# Fitting a minibinder to a bacterial Roadblock/LAMTOR2 domain

This site on a bacterial Roadblock/LAMTOR2 domain-containing protein poses two chemical problems at once. A strand offers backbone groups that need hydrogen-bond partners, while nonpolar side chains on that strand and a nearby helix need a complementary surface to shield them from water.

Target sequence: MLKKKMSNGSFQQAIEEEFVKIMNLGNFESVYLFSEEGLPIIELCGRGIVMADEASEIVLSMSGAVGVLNENESGPHVREVLLLTDDRRKIDIRYFRGLEQPVTLVLVIPPGKTYRSHANRMIRFLSRVETNV

Starting minibinder, 73 residues: MIDEDERFNILAEAILEALENGKVYRVEIPFEPPGHPPYYFRVRRDEGEDREEQFYKFLKAFREYRKRVEEKQ

In silico complex, binder last:
Amino acid sequence: MLKKKMSNGSFQQAIEEEFVKIMNLGNFESVYLFSEEGLPIIELCGRGIVMADEASEIVLSMSGAVGVLNENESGPHVREVLLLTDDRRKIDIRYFRGLEQPVTLVLVIPPGKTYRSHANRMIRFLSRVETNV
Amino acid sequence: MIDEDERFNILAEAILEALENGKVYRVEIPFEPPGHPPYYFRVRRDEGEDREEQFYKFLKAFREYRKRVEEKQ
């Protein structure tokens, strides 16, 4: 059963339903979505793996650094950081605009699983959600 | 006060911390410049080269990438 940390209104439910569909394909052990301020919007943990506190700190530190770099409108923007862990998992961190704000998507991928098409599906879904603004 | 070298150094320090303290053996940052093949920057924990040289190469590539983006604008 996937753990649910944040649910607030129909937008949250729709996001979680779409992400659960993708999680059921088995290519992700966990999926996290963070707001611009670093607050968790979605935390879906699959069976067996929970991101350790140390990994969470590294992801947050990396996102802060990327945010500073991406403030330069005339420069290239970092859109992805991939961390390859000692236990052969991947942590794919994506920086993009979704839910009409800058967001950070963190995907934990078990060894040997492909992930990019599923990650892009999540990003496209989040990018198309509009809040009547 | 916040110039491009300082911004990049903040990123470089985050990458270094991930490699030293985070059970991460490699960090990859893909760049997809318009009109060019993607660049992939890779830094490993056990890289055989001088770490300062690795980050200098990284910064140099980032500056060249930015120049290409600005020239298209």
């Amino acid at each position: 059963m996937l753990k649910k940390k944040m649910s607030n209104g129909s937008f949250q439910q729709a996001i979680e339903e779409e992400f659960v569909k993708i999680m059921n394909l088995g290519n992700f052990e966990s999926v996290y979505l963070f707001s611009e301020e670093g607050l968790p919007i979605i935390e879906l943990c699959g069976r067996g793996i929970v991101m350790a506190d140390e990994a969470s700190e590294i992801v947050l530190s990396m996102s802060g650094a990327v945010g500073v770099l991406n403030e330069n409108e005339s420069g290239p923007h970092v859109r992805e950081v991939l961390l390859l862990t000692d236990d052969r998992r991947k942590i794919d961190i994506r920086y993009f605009r979704g839910l009409e704000q800058p967001v950070t998507l963190v995907l934990v991928i078990p060894p040997g699983k492909t992930y990019r098409s599923h990650a892009n599906r999540m990003i496209r879904f989040l990018s198309r959600v509009e809040t009547n603004v | 006060m916040i110039d491009e070298d300082e911004r990049f150094n903040i990123l470089a320090e985050a990458i270094l911390e991930a490699l030293e303290n985070g059970k991460v053996y490699r960090v990859e940052i893909p760049f997809e410049p318009p009109g060019h093949p993607p660049y992939y920057f890779r830094v490993r924990r056990d890289e055989g080269e001088d770490r300062e040289e690795q980050f200098y190469k990284f910064l140099k590539a980032f500056r060249e990438y930015r120049k290409r983006v600005e020239e298209k604008q």

All structures and outcomes here come from computational prediction, and none has been confirmed by experiment.

Initially, the binder's first helix lies against target M62, A65, V68 and L69, its first strand pairs with target L82 and L84, and its second helix reaches target P76. Substitutions are always in the binder. Each mutant is built from and compared with the reference, meaning the best design so far.

## G22->F and R26->S

Combining G22->F with R26->S is predicted to be deleterious. The loop glycine only grazes target I58, whereas phenylalanine rests against target E54 and I58. In the strand, serine keeps arginine's backbone hydrogen bond to target L84. Elsewhere, binder F8 gains contact with target P76 while binder F62 loses it, so the added ring may come with a shift in overall fit.

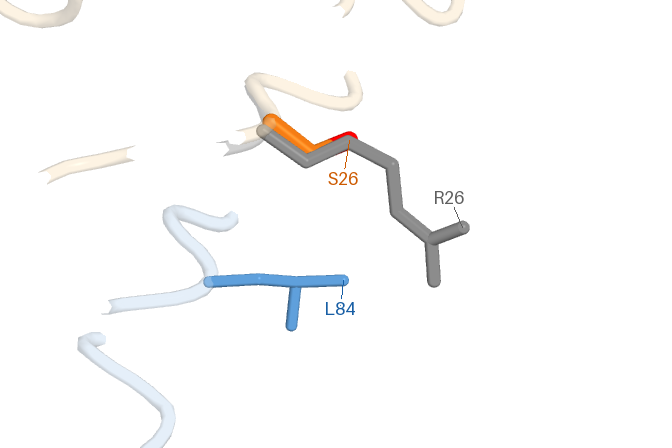
R26->S beside target L84, with the old side chain gray, the new one orange and target residues blue. Here and below, any dashes link polar atoms that lie close in one sampled model; some don't hold up in repeat predictions, and the text doesn't count them.

## V24->N and R26->M

The V24->N, R26->M mutant is predicted to be strongly deleterious and has no reliable bound pose. In the reference, binder loop residue V24 touches target L83, just ahead of the pairing between binder R26 and target L84. A polar amide may suit that leucine poorly, though methionine could also contribute.

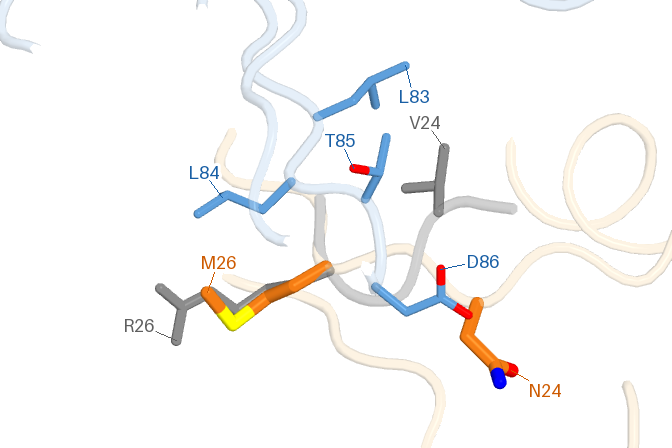
V24->N and R26->M with target L83, L84, T85 and D86.

## R7->L and R45->A

Together, R7->L and R45->A are predicted to be highly deleterious. Leucine in the first helix still meets target V68 and L69 and adds N72, but cannot reproduce arginine's hydrogen bond to the V68 backbone. Alanine removes a loop's salt bridge to target D86. Either polar loss could account for the decline.

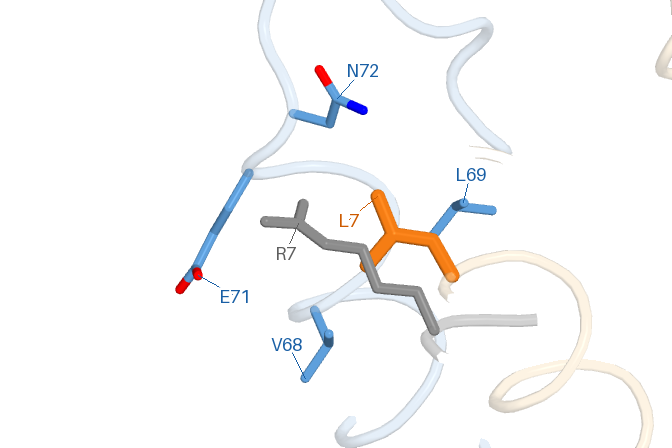
R7->L among target V68, L69, E71 and N72.

## R45->P and E70->Y

R45->P with E70->Y is predicted to be deleterious. The salt bridge to target D86 disappears again. In the second helix, tyrosine reaches target P76, where glutamate has no lasting contact. Aromatic rings often pack well against proline, but any such gain seems too small to cover the cost of the loop substitution.

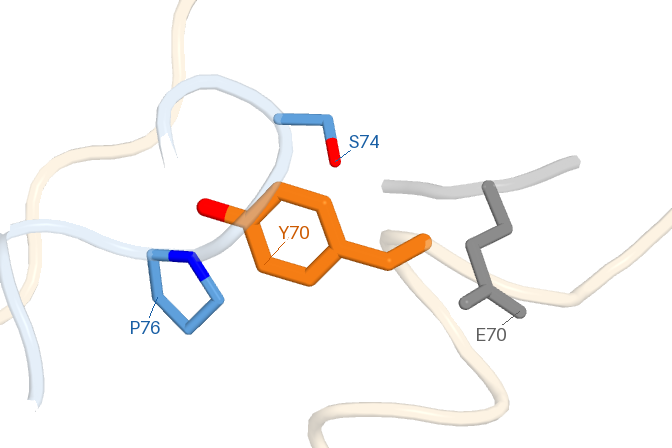
E70->Y near target S74 and P76, with the old binder superimposed on the new pose.

## E4->N and L11->T

The pair E4->N and L11->T, both in the first helix, is predicted to be strongly deleterious. Asparagine turns a marginal contact with target N72 into a hydrogen bond. Threonine, shorter and more polar than leucine, gives up packing against target A65 and only brushes it and L69. The lost nonpolar coverage probably outweighs the new bond.

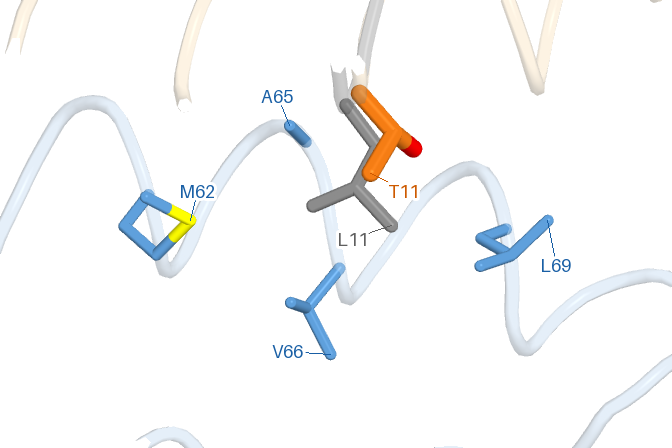
L11->T facing target M62, A65, V66 and L69.

## A14->Q and V24->H

A14->Q plus V24->H is predicted to be severely deleterious, with no trustworthy pose to inspect. Binder A14, in the first helix, normally meets target M62, and binder V24 meets target L83. Both replacements are larger and more polar, so crowding or the cost of burying polar atoms is plausible.

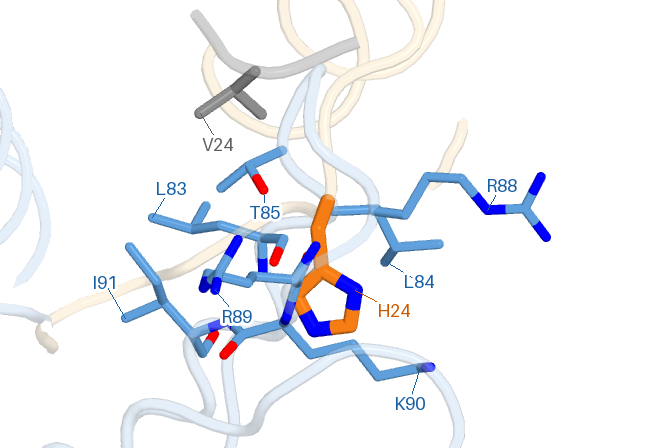
V24->H overlaid on the reference pose, near target L83, L84, T85 and R88 to I91.

## L11->F and I15->Y

Introducing L11->F and I15->Y is predicted to be strongly deleterious. Phenylalanine keeps the contact with target A65 and adds L69, but tyrosine hardly reaches target M62, isoleucine's packing partner. Binder R7 also loses its hydrogen bond to target V68 and its contact with L69, suggesting that the rings disturb the seating of the first helix.

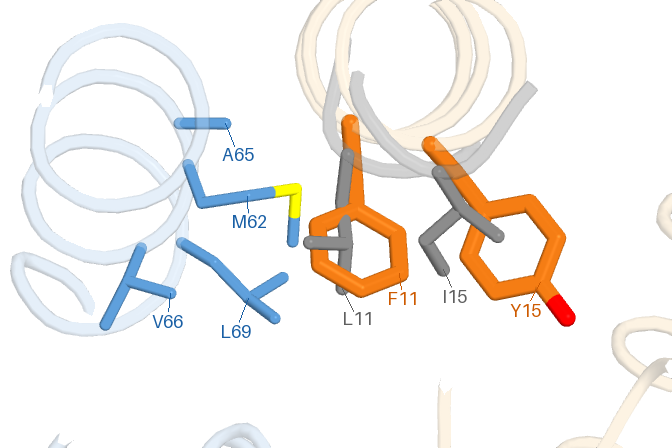
L11->F and I15->Y opposite target M62, A65, V66 and L69.

## I2->L and V24->I

The mutant carrying I2->L and V24->I is predicted to be neutral, so the starting design remains the reference. Near the binder's N terminus, position 2 goes from no steady contact to skimming target V68. Isoleucine at 24 retains target L83 and also reaches I58. Keeping a branched, nonpolar side chain may be why this change is tolerated.

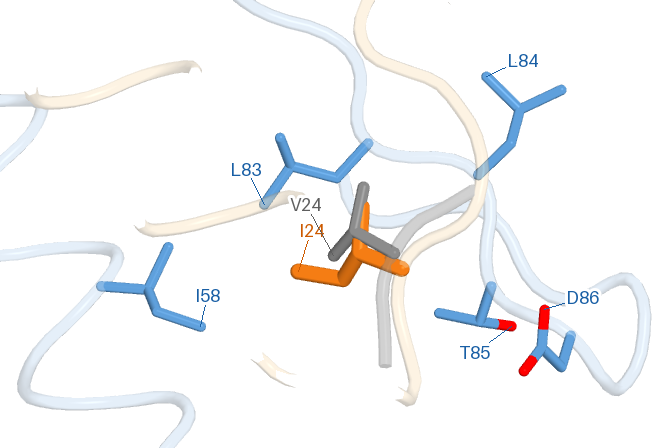
V24->I with target I58 and L83 to D86.

## R7->Y and A14->V

R7->Y alongside A14->V is predicted to be deleterious. Tyrosine still touches target L69, but hydrogen bonds to the backbone of target P76 instead of V68, and binder F62 loses its own contact with that proline. Valine meets target M62 as alanine does. The relocated bond may be a poor substitute, although valine's bulk could also matter.

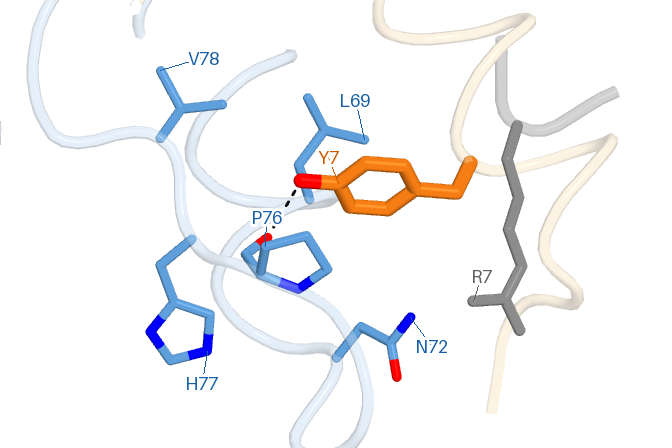
R7->Y near target L69, N72 and P76, with the old binder superimposed on the new pose.

## K23->I and E28->R

K23->I with E28->R is predicted to be beneficial, and this mutant becomes the reference. Isoleucine preserves the loop's backbone hydrogen bond to target D86 and adds packing against target E54. Arginine keeps the strand's backbone bond to target L82 and its contacts with L82 and L84.

Binder N21 and V24 now touch target I58 too, so the loop may sit more snugly. However, both contacts also appear in the neutral mutant, and the charge reversal at 28 could matter despite its unchanged partners. Neither substitution can take sole credit.

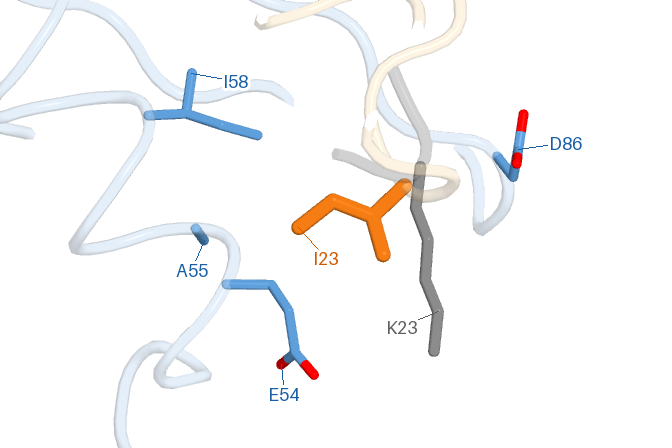
K23->I beside target E54, A55, I58 and D86.

## A18->R and I23->R

On the new reference, A18->R and I23->R are predicted to be highly deleterious, and no dependable complex emerges. Binder A18, in the first helix, normally lies against target I58, and binder I23 against target E54. Arginine might seem attractive near that acid, but long, charged side chains may not fit around I58.

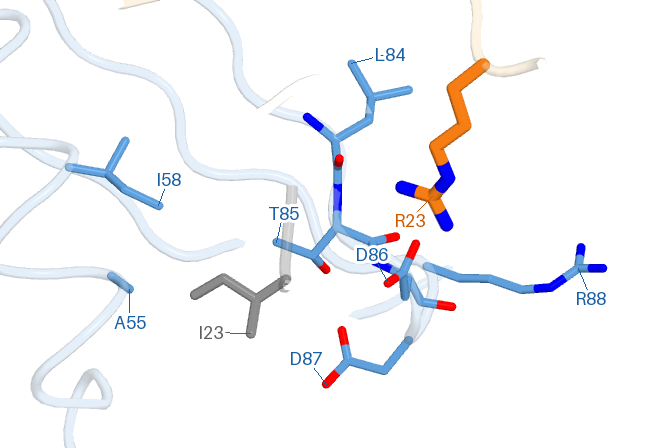
I23->R overlaid on the reference pose, near target A55, I58 and L84 to R88.

## R7->F and I15->F

The R7->F, I15->F mutant is predicted to be strongly deleterious, leaving its placement uncertain. In this reference, binder R7 both hydrogen bonds to target V68 and forms a salt bridge with target E71, and phenylalanine's side chain can do neither. At 15, a ring may fit target M62 less well than isoleucine, as the earlier tyrosine also suggests.

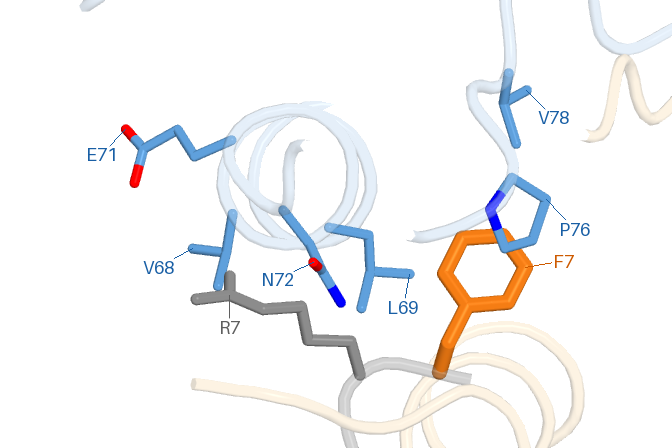
R7->F among target V68, L69, E71, N72, P76 and V78.

## A18->S and I29->R

Pairing A18->S with I29->R is predicted to be severely deleterious and yields no credible pose. Binder strand residue I29 ordinarily sits against target V78 and V81, which offer nothing to compensate a buried charge. Serine also brings a hydroxyl to alanine's place beside target I58, so both may be polarity mismatches.

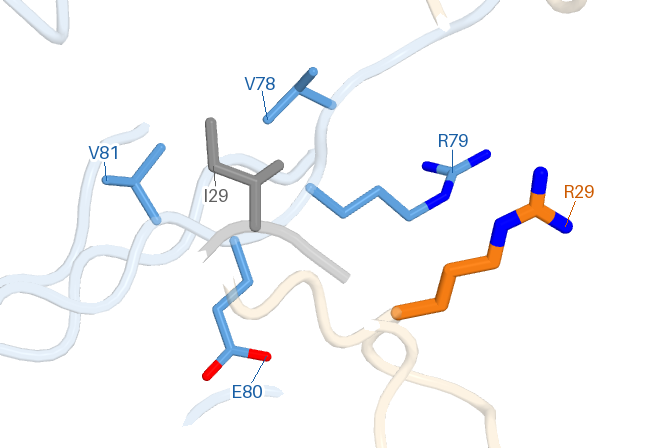
I29->R overlaid on the reference pose, beside target V78, R79, E80 and V81.

## A18->I and R66->Q

A18->I plus R66->Q is predicted to be strongly deleterious. Isoleucine keeps target I58 and extends to M62, while binder A14 loses that methionine. In the second helix, glutamine retains arginine's contact with target P76. Binder E4 and V69 lose packing against target N72 and S74, respectively, so extra bulk at 18 may be levering the binder out of position.

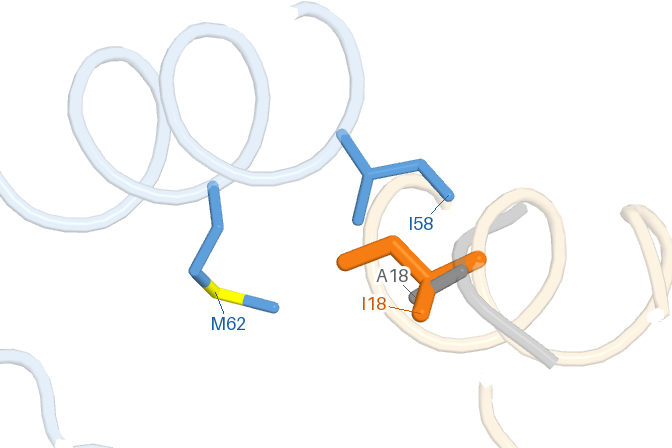
A18->I next to target I58 and M62.

## L11->H and R28->M

The combination of L11->H and R28->M is predicted to be highly deleterious, with no reliable binding geometry. Histidine puts a polar ring where leucine covers target A65. Methionine could in principle keep the backbone pairing with target L82, making position 11 the likelier cause, though the two effects are not separated.

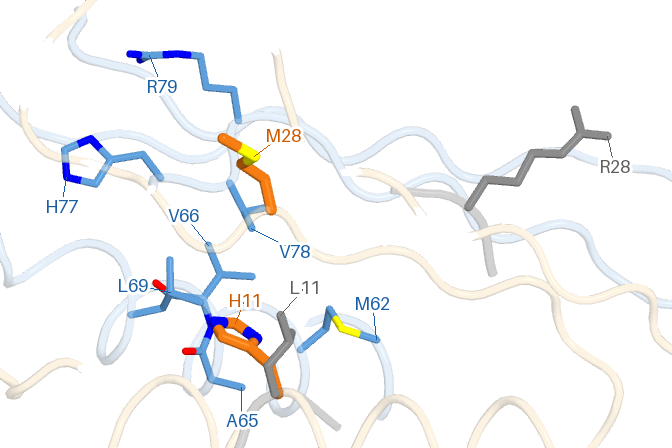
R28->M and L11->H overlaid on the reference pose, with target M62, A65, V66, L69 and H77 to R79.

## E4->Q and I10->K

Together, E4->Q and I10->K are predicted to be beneficial, and both first-helix substitutions pass into the reference. Glutamine still rests against target N72 but lacks glutamate's hydrogen bond to it. Lysine only grazes target A65 and V68, where isoleucine packs against A65. These contacts do not explain the gain. A less negative helix might suit nearby target E71, but that is conjecture.

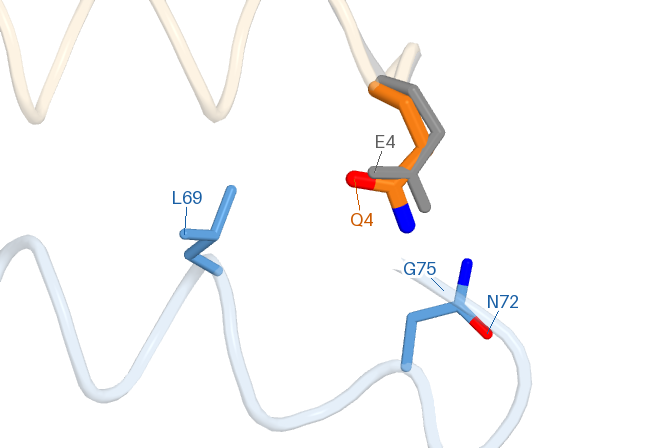
E4->Q near target L69, N72 and G75.

## E20->D and I29->A

E20->D with I29->A is predicted to be strongly deleterious, and the binder cannot be placed with confidence. Binder E20, in the first helix, has no persistent target contact, so suspicion falls on position 29. Alanine is probably too short to cover target V78 and V81, although aspartate could also weaken the helix.

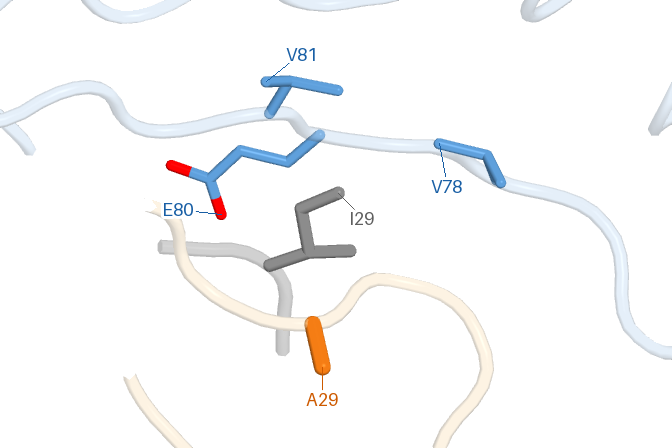
I29->A beside target V78, E80 and V81.

## M1->G and E17->D

The M1->G, E17->D mutant is predicted to be highly deleterious. Neither residue at the binder's N terminus holds a target contact. Binder E17, in the first helix, hydrogen bonds to target S61, and aspartate loses that bond, plausibly because it is one methylene shorter. Binder Q4 also loses contact with target N72.

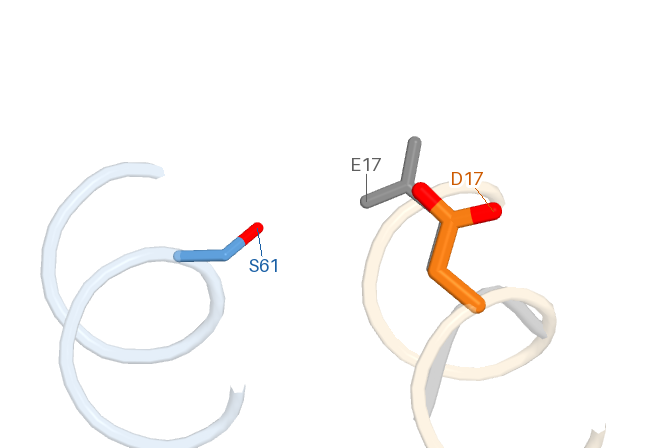
E17->D with target S61.

## The design with E4->Q, I10->K, K23->I and E28->R

The best design carries these four substitutions, which together are predicted to be strongly beneficial relative to the start. Its interface is modelled with confidence.

Final sequence: MIDQDERFNKLAEAILEALENGIVYRVRIPFEPPGHPPYYFRVRRDEGEDREEQFYKFLKAFREYRKRVEEKQ

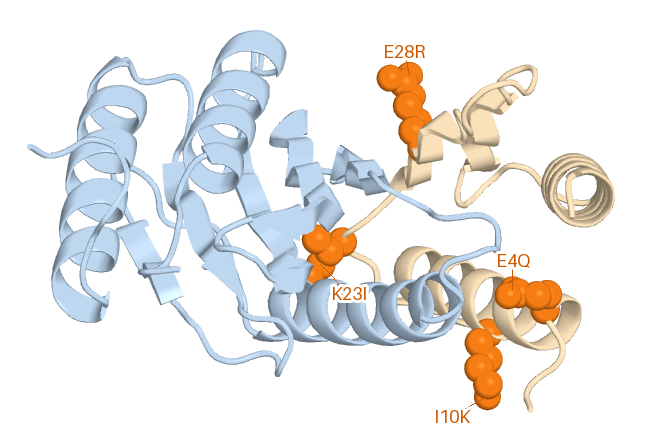
The final complex, with the target pale blue, the binder pale orange and side chains that differ from the start as orange spheres.

## What this target wants from a binder

The predictions favor backbone pairing from binder positions 23, 25, 26 and 28 to target D86, L84 and L82, supported by branched nonpolar side chains. These are isoleucine at 23 against target E54 and T85, valine or isoleucine at 24 against target L83, and isoleucine at 29 against target V78 and V81.

Along the first helix, they favor aliphatic L11 and I15 and small A14 and A18, covering target A65, M62 and I58. From the second helix, binder F62, Y65 and R66 gather around target P76. The favored polar contacts use long side chains: binder R7 to target V68 and E71, binder E17 to target S61, and binder R45 to target D86. Binder Q4 with K10, and I23 with R28, are supported only as pairs.

Since every mutant changes two residues, the cautions are inferences too. The predictions favor designs that avoid enlarging binder positions 14 and 18, putting rings at 11 and 15, adding polarity at 11, 24 or 29, shrinking 29, or giving up the polar contacts at 7, 17 and 45.